The target was an HTH MarR-type domain-containing protein: MRATNGGFLISQVKQVQGRVFDAMLQEAGIEEFNGAQGRILYILWQEDNLPIVELSRRTGLAKTTLTGMLDRMEEKGILERRFDKKDRRQVRIILSDKARELNDKYNQVSDAMNERFYRGFTDSEIKQFEETLERILRNLTQE

The starting binder was a 113-residue nanobody: DVQLQASGGGSVQAGGSLRLSCVASQNVLDFAFMGWYRQVPGSQRERVALIIGSTLTEAGSVEGRFTISRDNAKNSIYLQMNNLKPEDSAVYYCRANLLDSYWGQGTQVTVSS

Structure prediction before any mutation:
């Protein structure tokens, strides 16, 4: 097997992309959350009032990691926890009105980030790149 | 090394217009965002206009009187300032950002009653 650098490059891309995206969000006036937290909000913008277990499944984050992120987001008033009335052991996550109002601007910033991320790529190159990443993810998760 | 040169400031009567220019030493598409900021002595810089990629342009809290634009062929951004008021008097700076921020030298705008 040849020497490979893909894992290191993925780590670098994630780190640099995160810094650039966080700066874009902040400058656009979205100071309530960073890019990582924005991915949680993206899921909730599609379907609010989700159990933490379901958010963990959809984000791929371990429940302990997700709980810490939700704590910080709740402290900033962008979401809240409520116990499920039918199952008090289950906690559900609900967006604040402030968070609901940020969806459109977040999407505009996200589109600008994607435009930069794929600058100079053809549609075919993007498709192949994303399919390759999904294949790697399946290898790592055996799904 | 990134250099930004802001120009176009000056003195104008209230109600007048000015157009500020900012020329970058490299392609303006190389930056994640660019914007215009202003500062009155004793205050922090205030953002007055922003452009991020091709999907977001925003005039700040100046009541729709300012318009940002970009000319990629000239490596420039502009700030068109209309219906100027005395409270718009400030030093105006352009900014470009990717991983680091780069600032122009500033250009003075003075609006008299």
């Amino acid at each position: 097997m040849r020497a490979t650098n893909g894992g290191f490059l993925i780590s670098q891309v994630k780190q640099v992309q995160g810094r650039v995206f966080d700066a874009m969000l902040q400058e656009a006036g979205i100071e309530e959350f960073n890019g990582a937290q924005g991915r949680i909000l993206y899921i909730l913008w599609q379907e609010d009032n989700l159990p933490i277990v379901e958010l963990s499944r959809r984000t791929g984050l371990a429940k302990t990691t997700l709980t810490g992120m939700l704590d910080r987001m709740e402290e900033k008033g962008i979401l809240e926890r409520r116990f499920d009335k039918k199952d008090r052991r289950q906690v559900r996550i609900i967006l604040s009105d402030k968070a609901r109002e940020l969806n459109d601007k977040y999407n505009q910033v996200s589109d600008a980030m994607n435009e930069r991320f794929y600058r100079g790529f053809t549609d075919s190159e993007i498709k192949q790149f994303e399919e390759t990443l999904e294949r790697i993810l399946r290898n790592l998760t055996q799904e | 090394d990134v250099q930004l040169q802001a120009s176009g400031g000056g003195s104008v009567q209230a109600g007048g217009s000015l157009r500020l220019s900012c020329v970058a030493s490299q392609n303006v598409l190389d930056f994640a965002f660019m914007g215009w900021y202003r500062q009155v002595p004793g205050s922090q810089r205030e953002r007055v206009a922003l452009i991020i990629g091709s999907t977001l342009t925003e005039a700040g809290s100046v009541e729709g009187r300012f318009t940002i634009s970009r000319d990629n062929a000239k490596n420039s951004i502009y700030l068109q300032m209309n219906n100027l008021k005395p409270e718009d008097s400030a030093v105006y700076y352009c900014r470009a950002n990717l991983l680091d921020s780069y600032w122009g030298q500033g250009t003075q705008v003075t609006v008299s009653s």

The site was a mostly helical surface where the target's hydrophobic Val20 and Met24 lay among charged residues. The target's Glu27 was held by the binder's Tyr37, Arg47 and Arg95. CDR1 met the target's Arg116 and Arg119, CDR2 reached its Lys105, Gln108 and Glu115, and CDR3 covered its Arg19 and Val20.

Residues are numbered sequentially along each chain, not by an antibody scheme. All structures, and each change's effect on binding, were computed rather than measured.

## Design 1: position 54

Put simply, changing serine 54 to lysine was predicted to make the nanobody stick far less tightly. In CDR2, Ser54 had hydrogen-bonded to the target's Glu115 through both backbone and side chain. Lysine might seem a natural partner for glutamate, but it was perhaps too long for so close a contact. No reliable pose emerged to check this, and the starting sequence remained the working design.

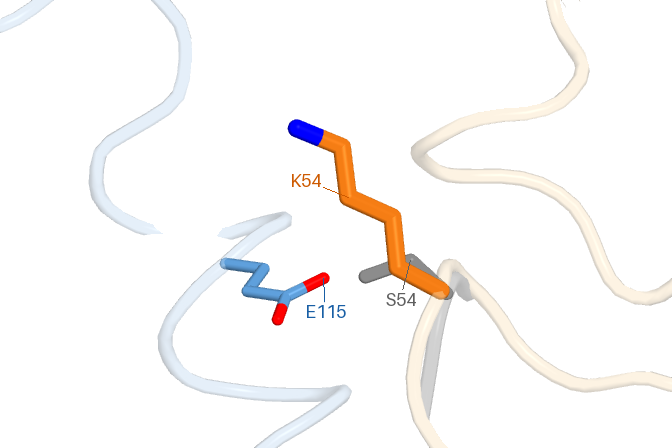
Serine 54 to lysine beside the target's Glu115, with the old side chain gray, the new one orange and target residues blue. The close-ups each come from a single predicted structure, whose polar contacts are dashed; the description keeps to bonds found in a majority of the models.

## Design 2: positions 52, 54 and 55

With isoleucine 52 to methionine, serine 54 to threonine and threonine 55 to serine, predicted affinity rose above that of the working design. Ile52 had rested on the target's Met24 and Ala28, and the longer methionine also reached Glu27 and Val109. Thr54 kept the hydrogen bonds to the target's Glu115 and added packing against it. Ser55 bonded to the target's backbone at Ala112 as well as Gln108.

The binder's Leu29 and Leu98 lost contacts with the target's Arg116, but the closer CDR2 fit apparently outweighed this. All three changes were carried forward, though none could be credited alone.

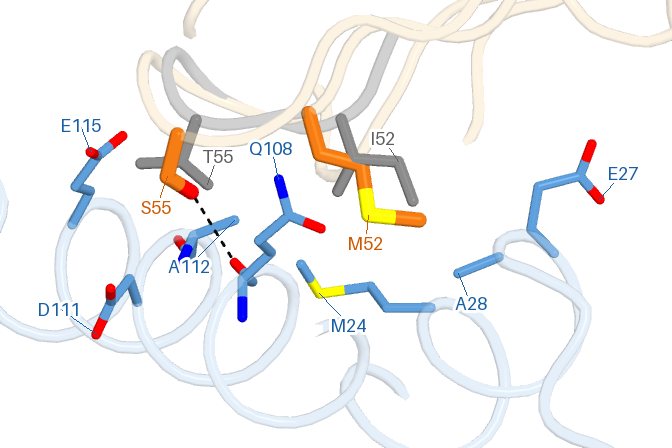
Isoleucine 52 to methionine and threonine 55 to serine, with the target's Met24, Glu27, Ala28, Gln108 and Ala112.

## Design 3: positions 33, 53 and 55

Phenylalanine 33 to tryptophan, glycine 53 to phenylalanine and serine 55 to glycine: a worse predicted binder. Phe33 had lain against the target's Ala23, Met24 and Glu27. Now the nanobody sat differently, with Trp33 on the target's Glu134, Leu137 and Arg138, and Phe53 also on Glu134. Gly55 kept none of serine's hydrogen bonds. The larger rings may not have fitted the original site, and the set was dropped.

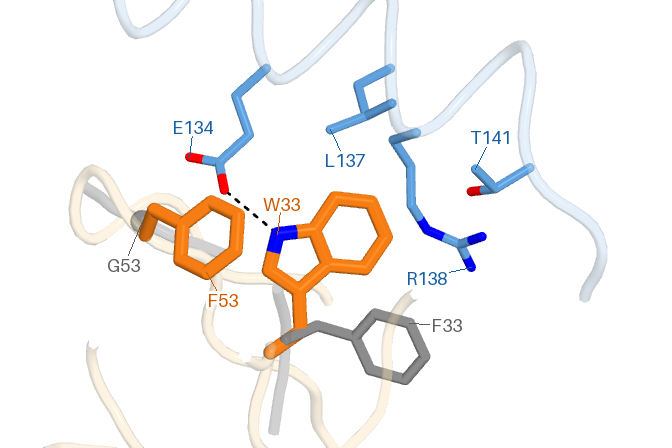
Phenylalanine 33 to tryptophan and glycine 53 to phenylalanine near the target's Glu134, Leu137 and Arg138, with the old binder laid onto the new pose.

## Design 4: position 53

Incorporating glycine 53 to tryptophan sharply reduced computed affinity. Gly53 had only grazed the target's Ala112 and Glu115, and the variant could not be placed with confidence. Probably the loop ran too close to the helix to admit an indole ring. Glycine stayed.

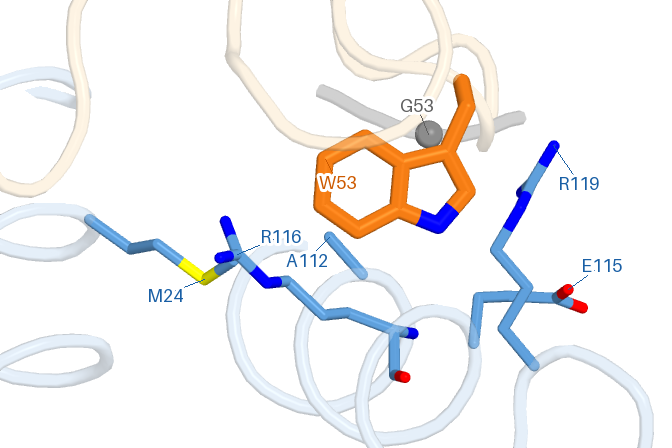
Glycine 53 to tryptophan among the target's Met24, Ala112, Glu115, Arg116 and Arg119.

## Design 5: position 27

Changing asparagine 27 to valine left the modelled binder sticking about as tightly as before. Asn27, in CDR1, had brushed the target's Arg119, whereas valine found no lasting partner. So faint a contact evidently mattered little, and the change was not kept.

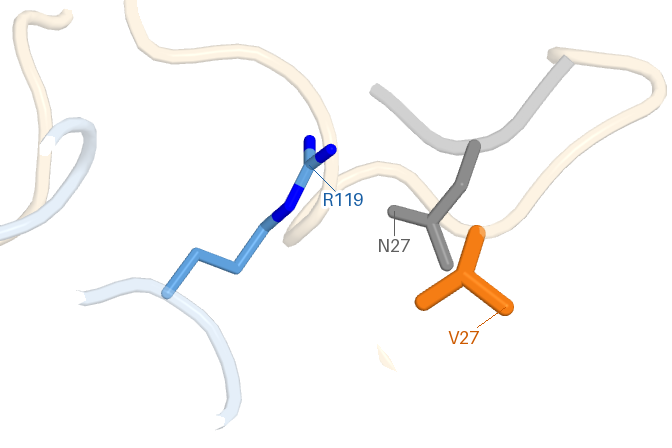
Asparagine 27 to valine near the target's Arg119.

## Design 6: positions 31, 50 and 58

With phenylalanine 31 to isoleucine, leucine 50 to glycine and glutamate 58 to arginine, predicted affinity sank far below that of the working design. Phe31 had lightly touched the target's Arg116, Leu50 had covered its Glu27 and Ala28, and Glu58 had formed a salt bridge with its Lys105. The variant had no dependable pose and was discarded. Lost packing at 50 and reversed charge at 58 were both plausible causes, but could not be separated.

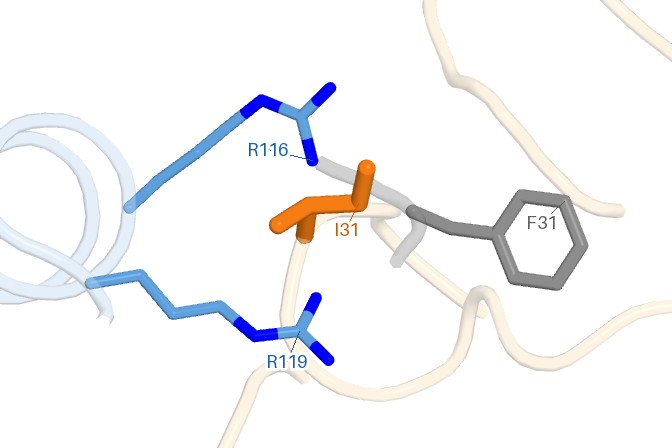
Phenylalanine 31 to isoleucine near the target's Arg116 and Arg119, with the variant laid onto the earlier pose.

## Design 7: position 32

Alanine 32 to glutamine: essentially no change in predicted binding. The longer side chain kept alanine's contact with the target's Met24 and extended to Val20, but the binder's Phe33 came away from the target's Ala23. Gain and loss may have cancelled, and alanine was retained.

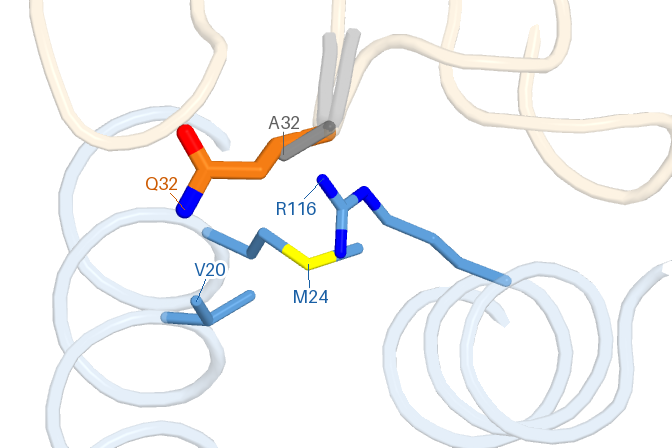
Alanine 32 to glutamine with the target's Val20, Met24 and Arg116.

## Design 8: position 53

Introducing glycine 53 to serine lowered the expected affinity. Where glycine had hardly made contact, serine pressed on the target's Ala112 and hydrogen-bonded to Glu115, and the binder's Leu29 regained its bond to the target's Arg116.

However, the binder's Met52, Thr54 and Glu58 lost, respectively, packing on the target's Val109, packing on its Glu115 and the salt bridge to its Lys105. Even a small side chain seemed to unseat the rest of CDR2, so the working design kept glycine.

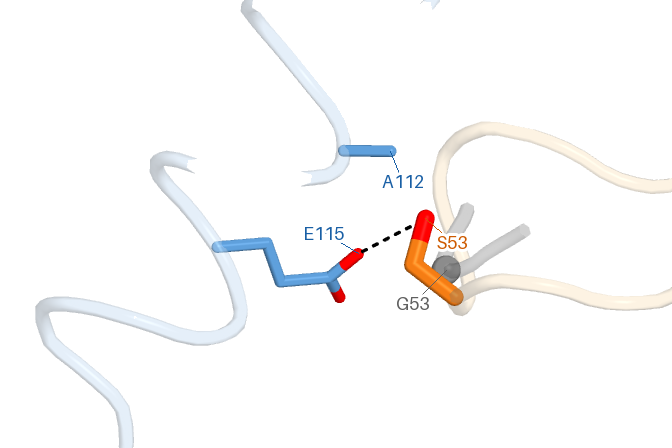
Glycine 53 to serine beside the target's Ala112 and Glu115.

## Design 9: position 27

After asparagine 27 to aspartate, the nanobody was predicted to hold on much as before. A glancing contact with the target's Arg119 became a salt bridge. Such pairs often gain little when water competes for both charges, which may explain why aspartate did no more than valine. It was not adopted.

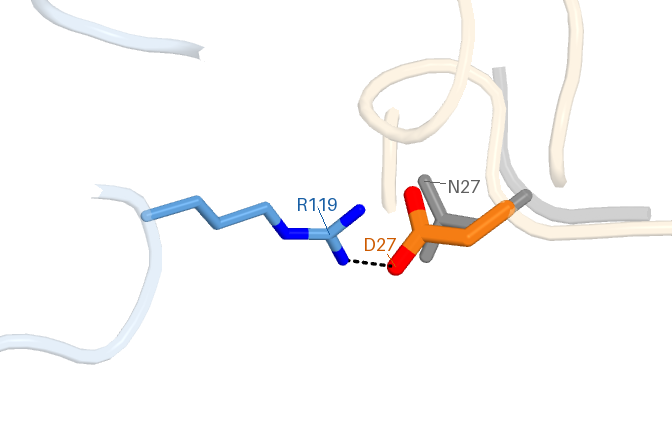
Asparagine 27 to aspartate near the target's Arg119.

## Design 10: position 101

The serine 101 to aspartate variant's computed affinity climbed above that of the working design. Neither residue made steady contact with the target, but elsewhere in CDR3, Leu98 regained packing on the target's Arg116 and Leu99 picked up the target's Val20. The effect looked indirect, perhaps through the loop's shape. Asp101 was carried forward.

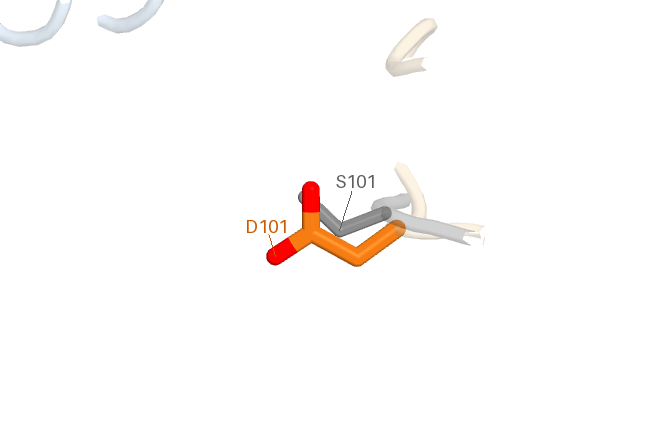
Serine 101 to aspartate, with no target residue close enough to be drawn.

## Design 11: position 98

Leucine 98 to lysine: about the same modelled binding. Leucine had leaned on the target's Val20 and Arg116, while lysine merely skimmed Arg116. That this cost so little suggested that hydrophobic packing here was dispensable. The change was not taken up.

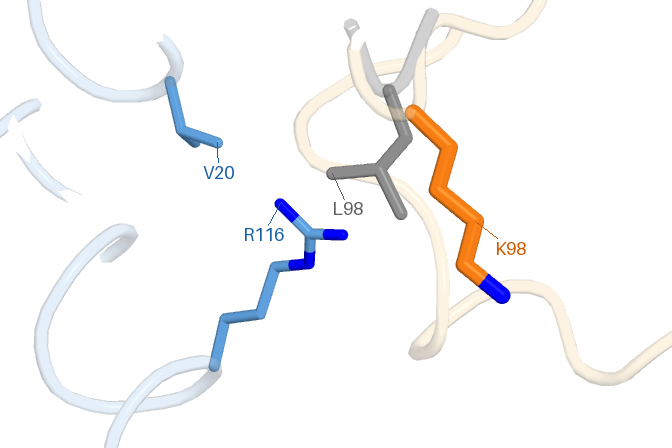
Leucine 98 to lysine with the target's Val20 and Arg116.

## Design 12: position 52

Incorporating methionine 52 to leucine reduced predicted affinity. Leucine kept the target's Met24 and Val109 and gained Ala112, but gave up Glu27 and Ala28. The binder's Ser55 also lost its hydrogen bonds to the target's Gln108 and Ala112. A branched side chain may have shifted the loop where flexible methionine let it settle. Methionine stayed.

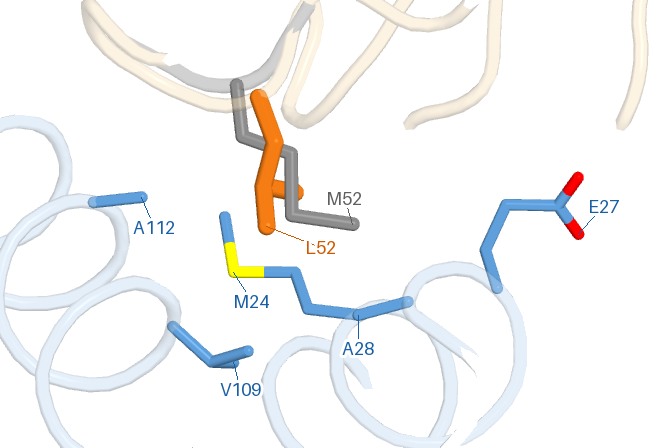
Methionine 52 to leucine among the target's Met24, Glu27, Ala28, Val109 and Ala112.

## Design 13: position 98

Put simply, leucine 98 to asparagine was predicted to make the binder stick more tightly. Packing against the target's Val20 and Arg116 gave way to a hydrogen bond with Arg116. Asparagine's side chain can accept such a bond from arginine, which neither leucine's nor lysine's can, and that probably made the difference. Asn98 joined the working design.

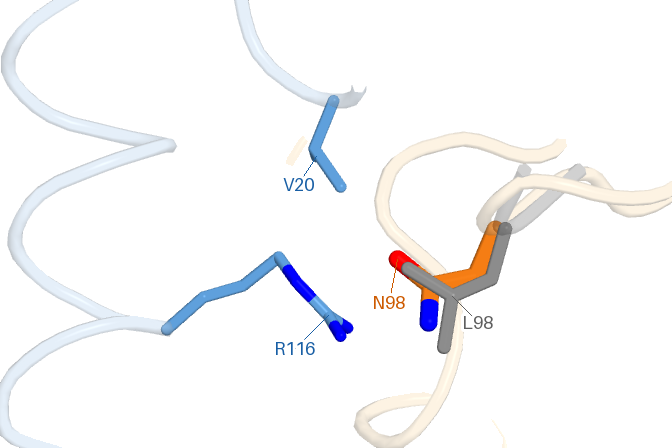
Leucine 98 to asparagine with the target's Val20 and Arg116.

## Design 14: position 58

The glutamate 58 to tyrosine variant's expected affinity fell far below that of the working design. The salt bridge to the target's Lys105 vanished, and tyrosine made no stable contact in its place. The binder's Arg47 also lost its salt bridge and packing with the target's Glu27, and Met52 left the target's Ala28. A new contact between Leu99 and the target's Val16 apparently could not compensate. Glu58, which seemed to anchor this side of the interface, was retained.

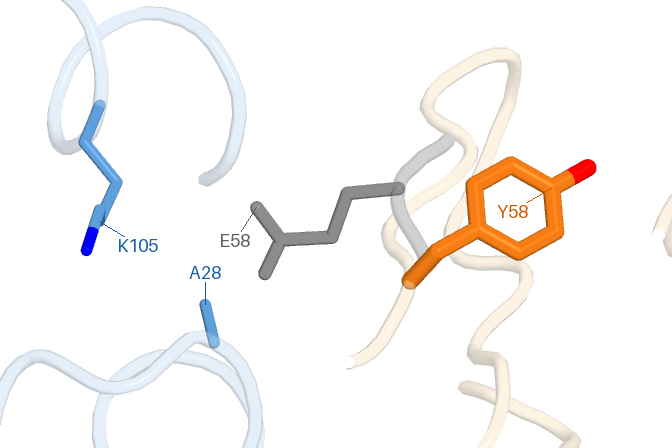
Glutamate 58 to tyrosine near the target's Ala28 and Lys105.

## Design 15: position 55

Serine 55 to histidine: no real change in computed binding. Histidine kept the bond from its own backbone to the target's Gln108, but traded serine's side-chain hydrogen bonds for packing on the target's Asp111, Ala112 and Glu115. The exchange appeared even, and serine remained.

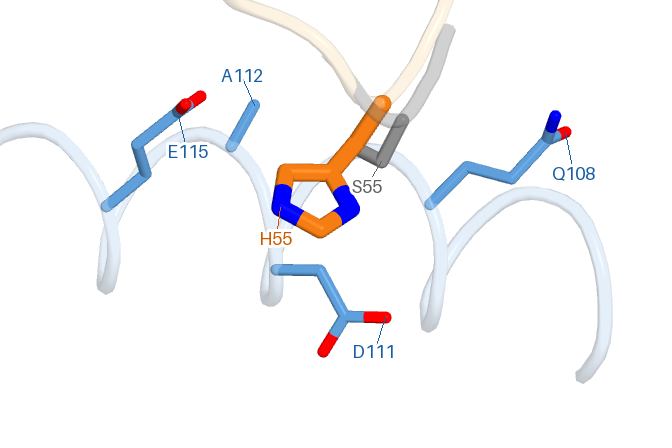
Serine 55 to histidine with the target's Gln108, Asp111, Ala112 and Glu115.

## What the target wants

Design 13 was the best overall, combining Met52, Thr54, Ser55, Asn98 and Asp101. It was predicted to bind far better than the start, with moderate confidence in the modelled interface.

Its sequence was: DVQLQASGGGSVQAGGSLRLSCVASQNVLDFAFMGWYRQVPGSQRERVALIMGTSLTEAGSVEGRFTISRDNAKNSIYLQMNNLKPEDSAVYYCRANNLDDYWGQGTQVTVSS

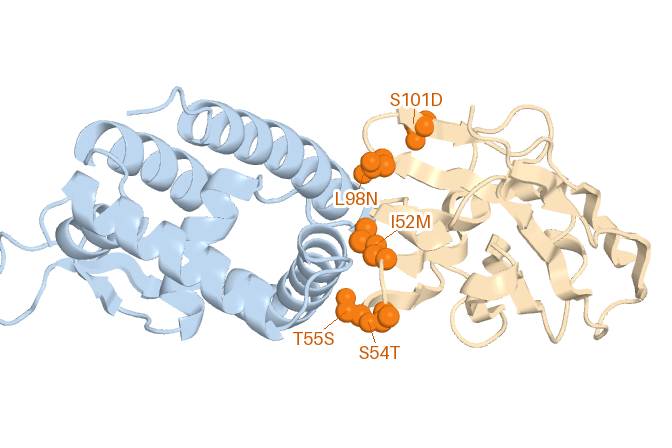
The final complex, with the target pale blue, the binder pale orange and side chains that differ from the start as orange spheres.

The predictions favored a binder that covered the target's Met24 and Ala28 with hydrophobic side chains and answered the surrounding charges. The binder's Ala32, Phe33, Leu50 and Met52 supplied the cover. Its Tyr37, Arg47 and Arg95 held the target's Glu27, and its Asp30 paired with the target's Arg119, although those four were never varied.

In CDR2, the predictions favored flexible methionine at 52, glycine at 53, a small hydroxyl side chain at 54 facing the target's Glu115, and an acid at 58 facing its Lys105. In CDR3, they favored a hydrogen-bond acceptor at 98 for the target's Arg116, and aspartate at 101. Positions 27, 32 and 55 tolerated the single changes tried without benefit. The things to avoid were a side chain at 53, leucine at 52, lysine at 54 and loss of the acid at 58.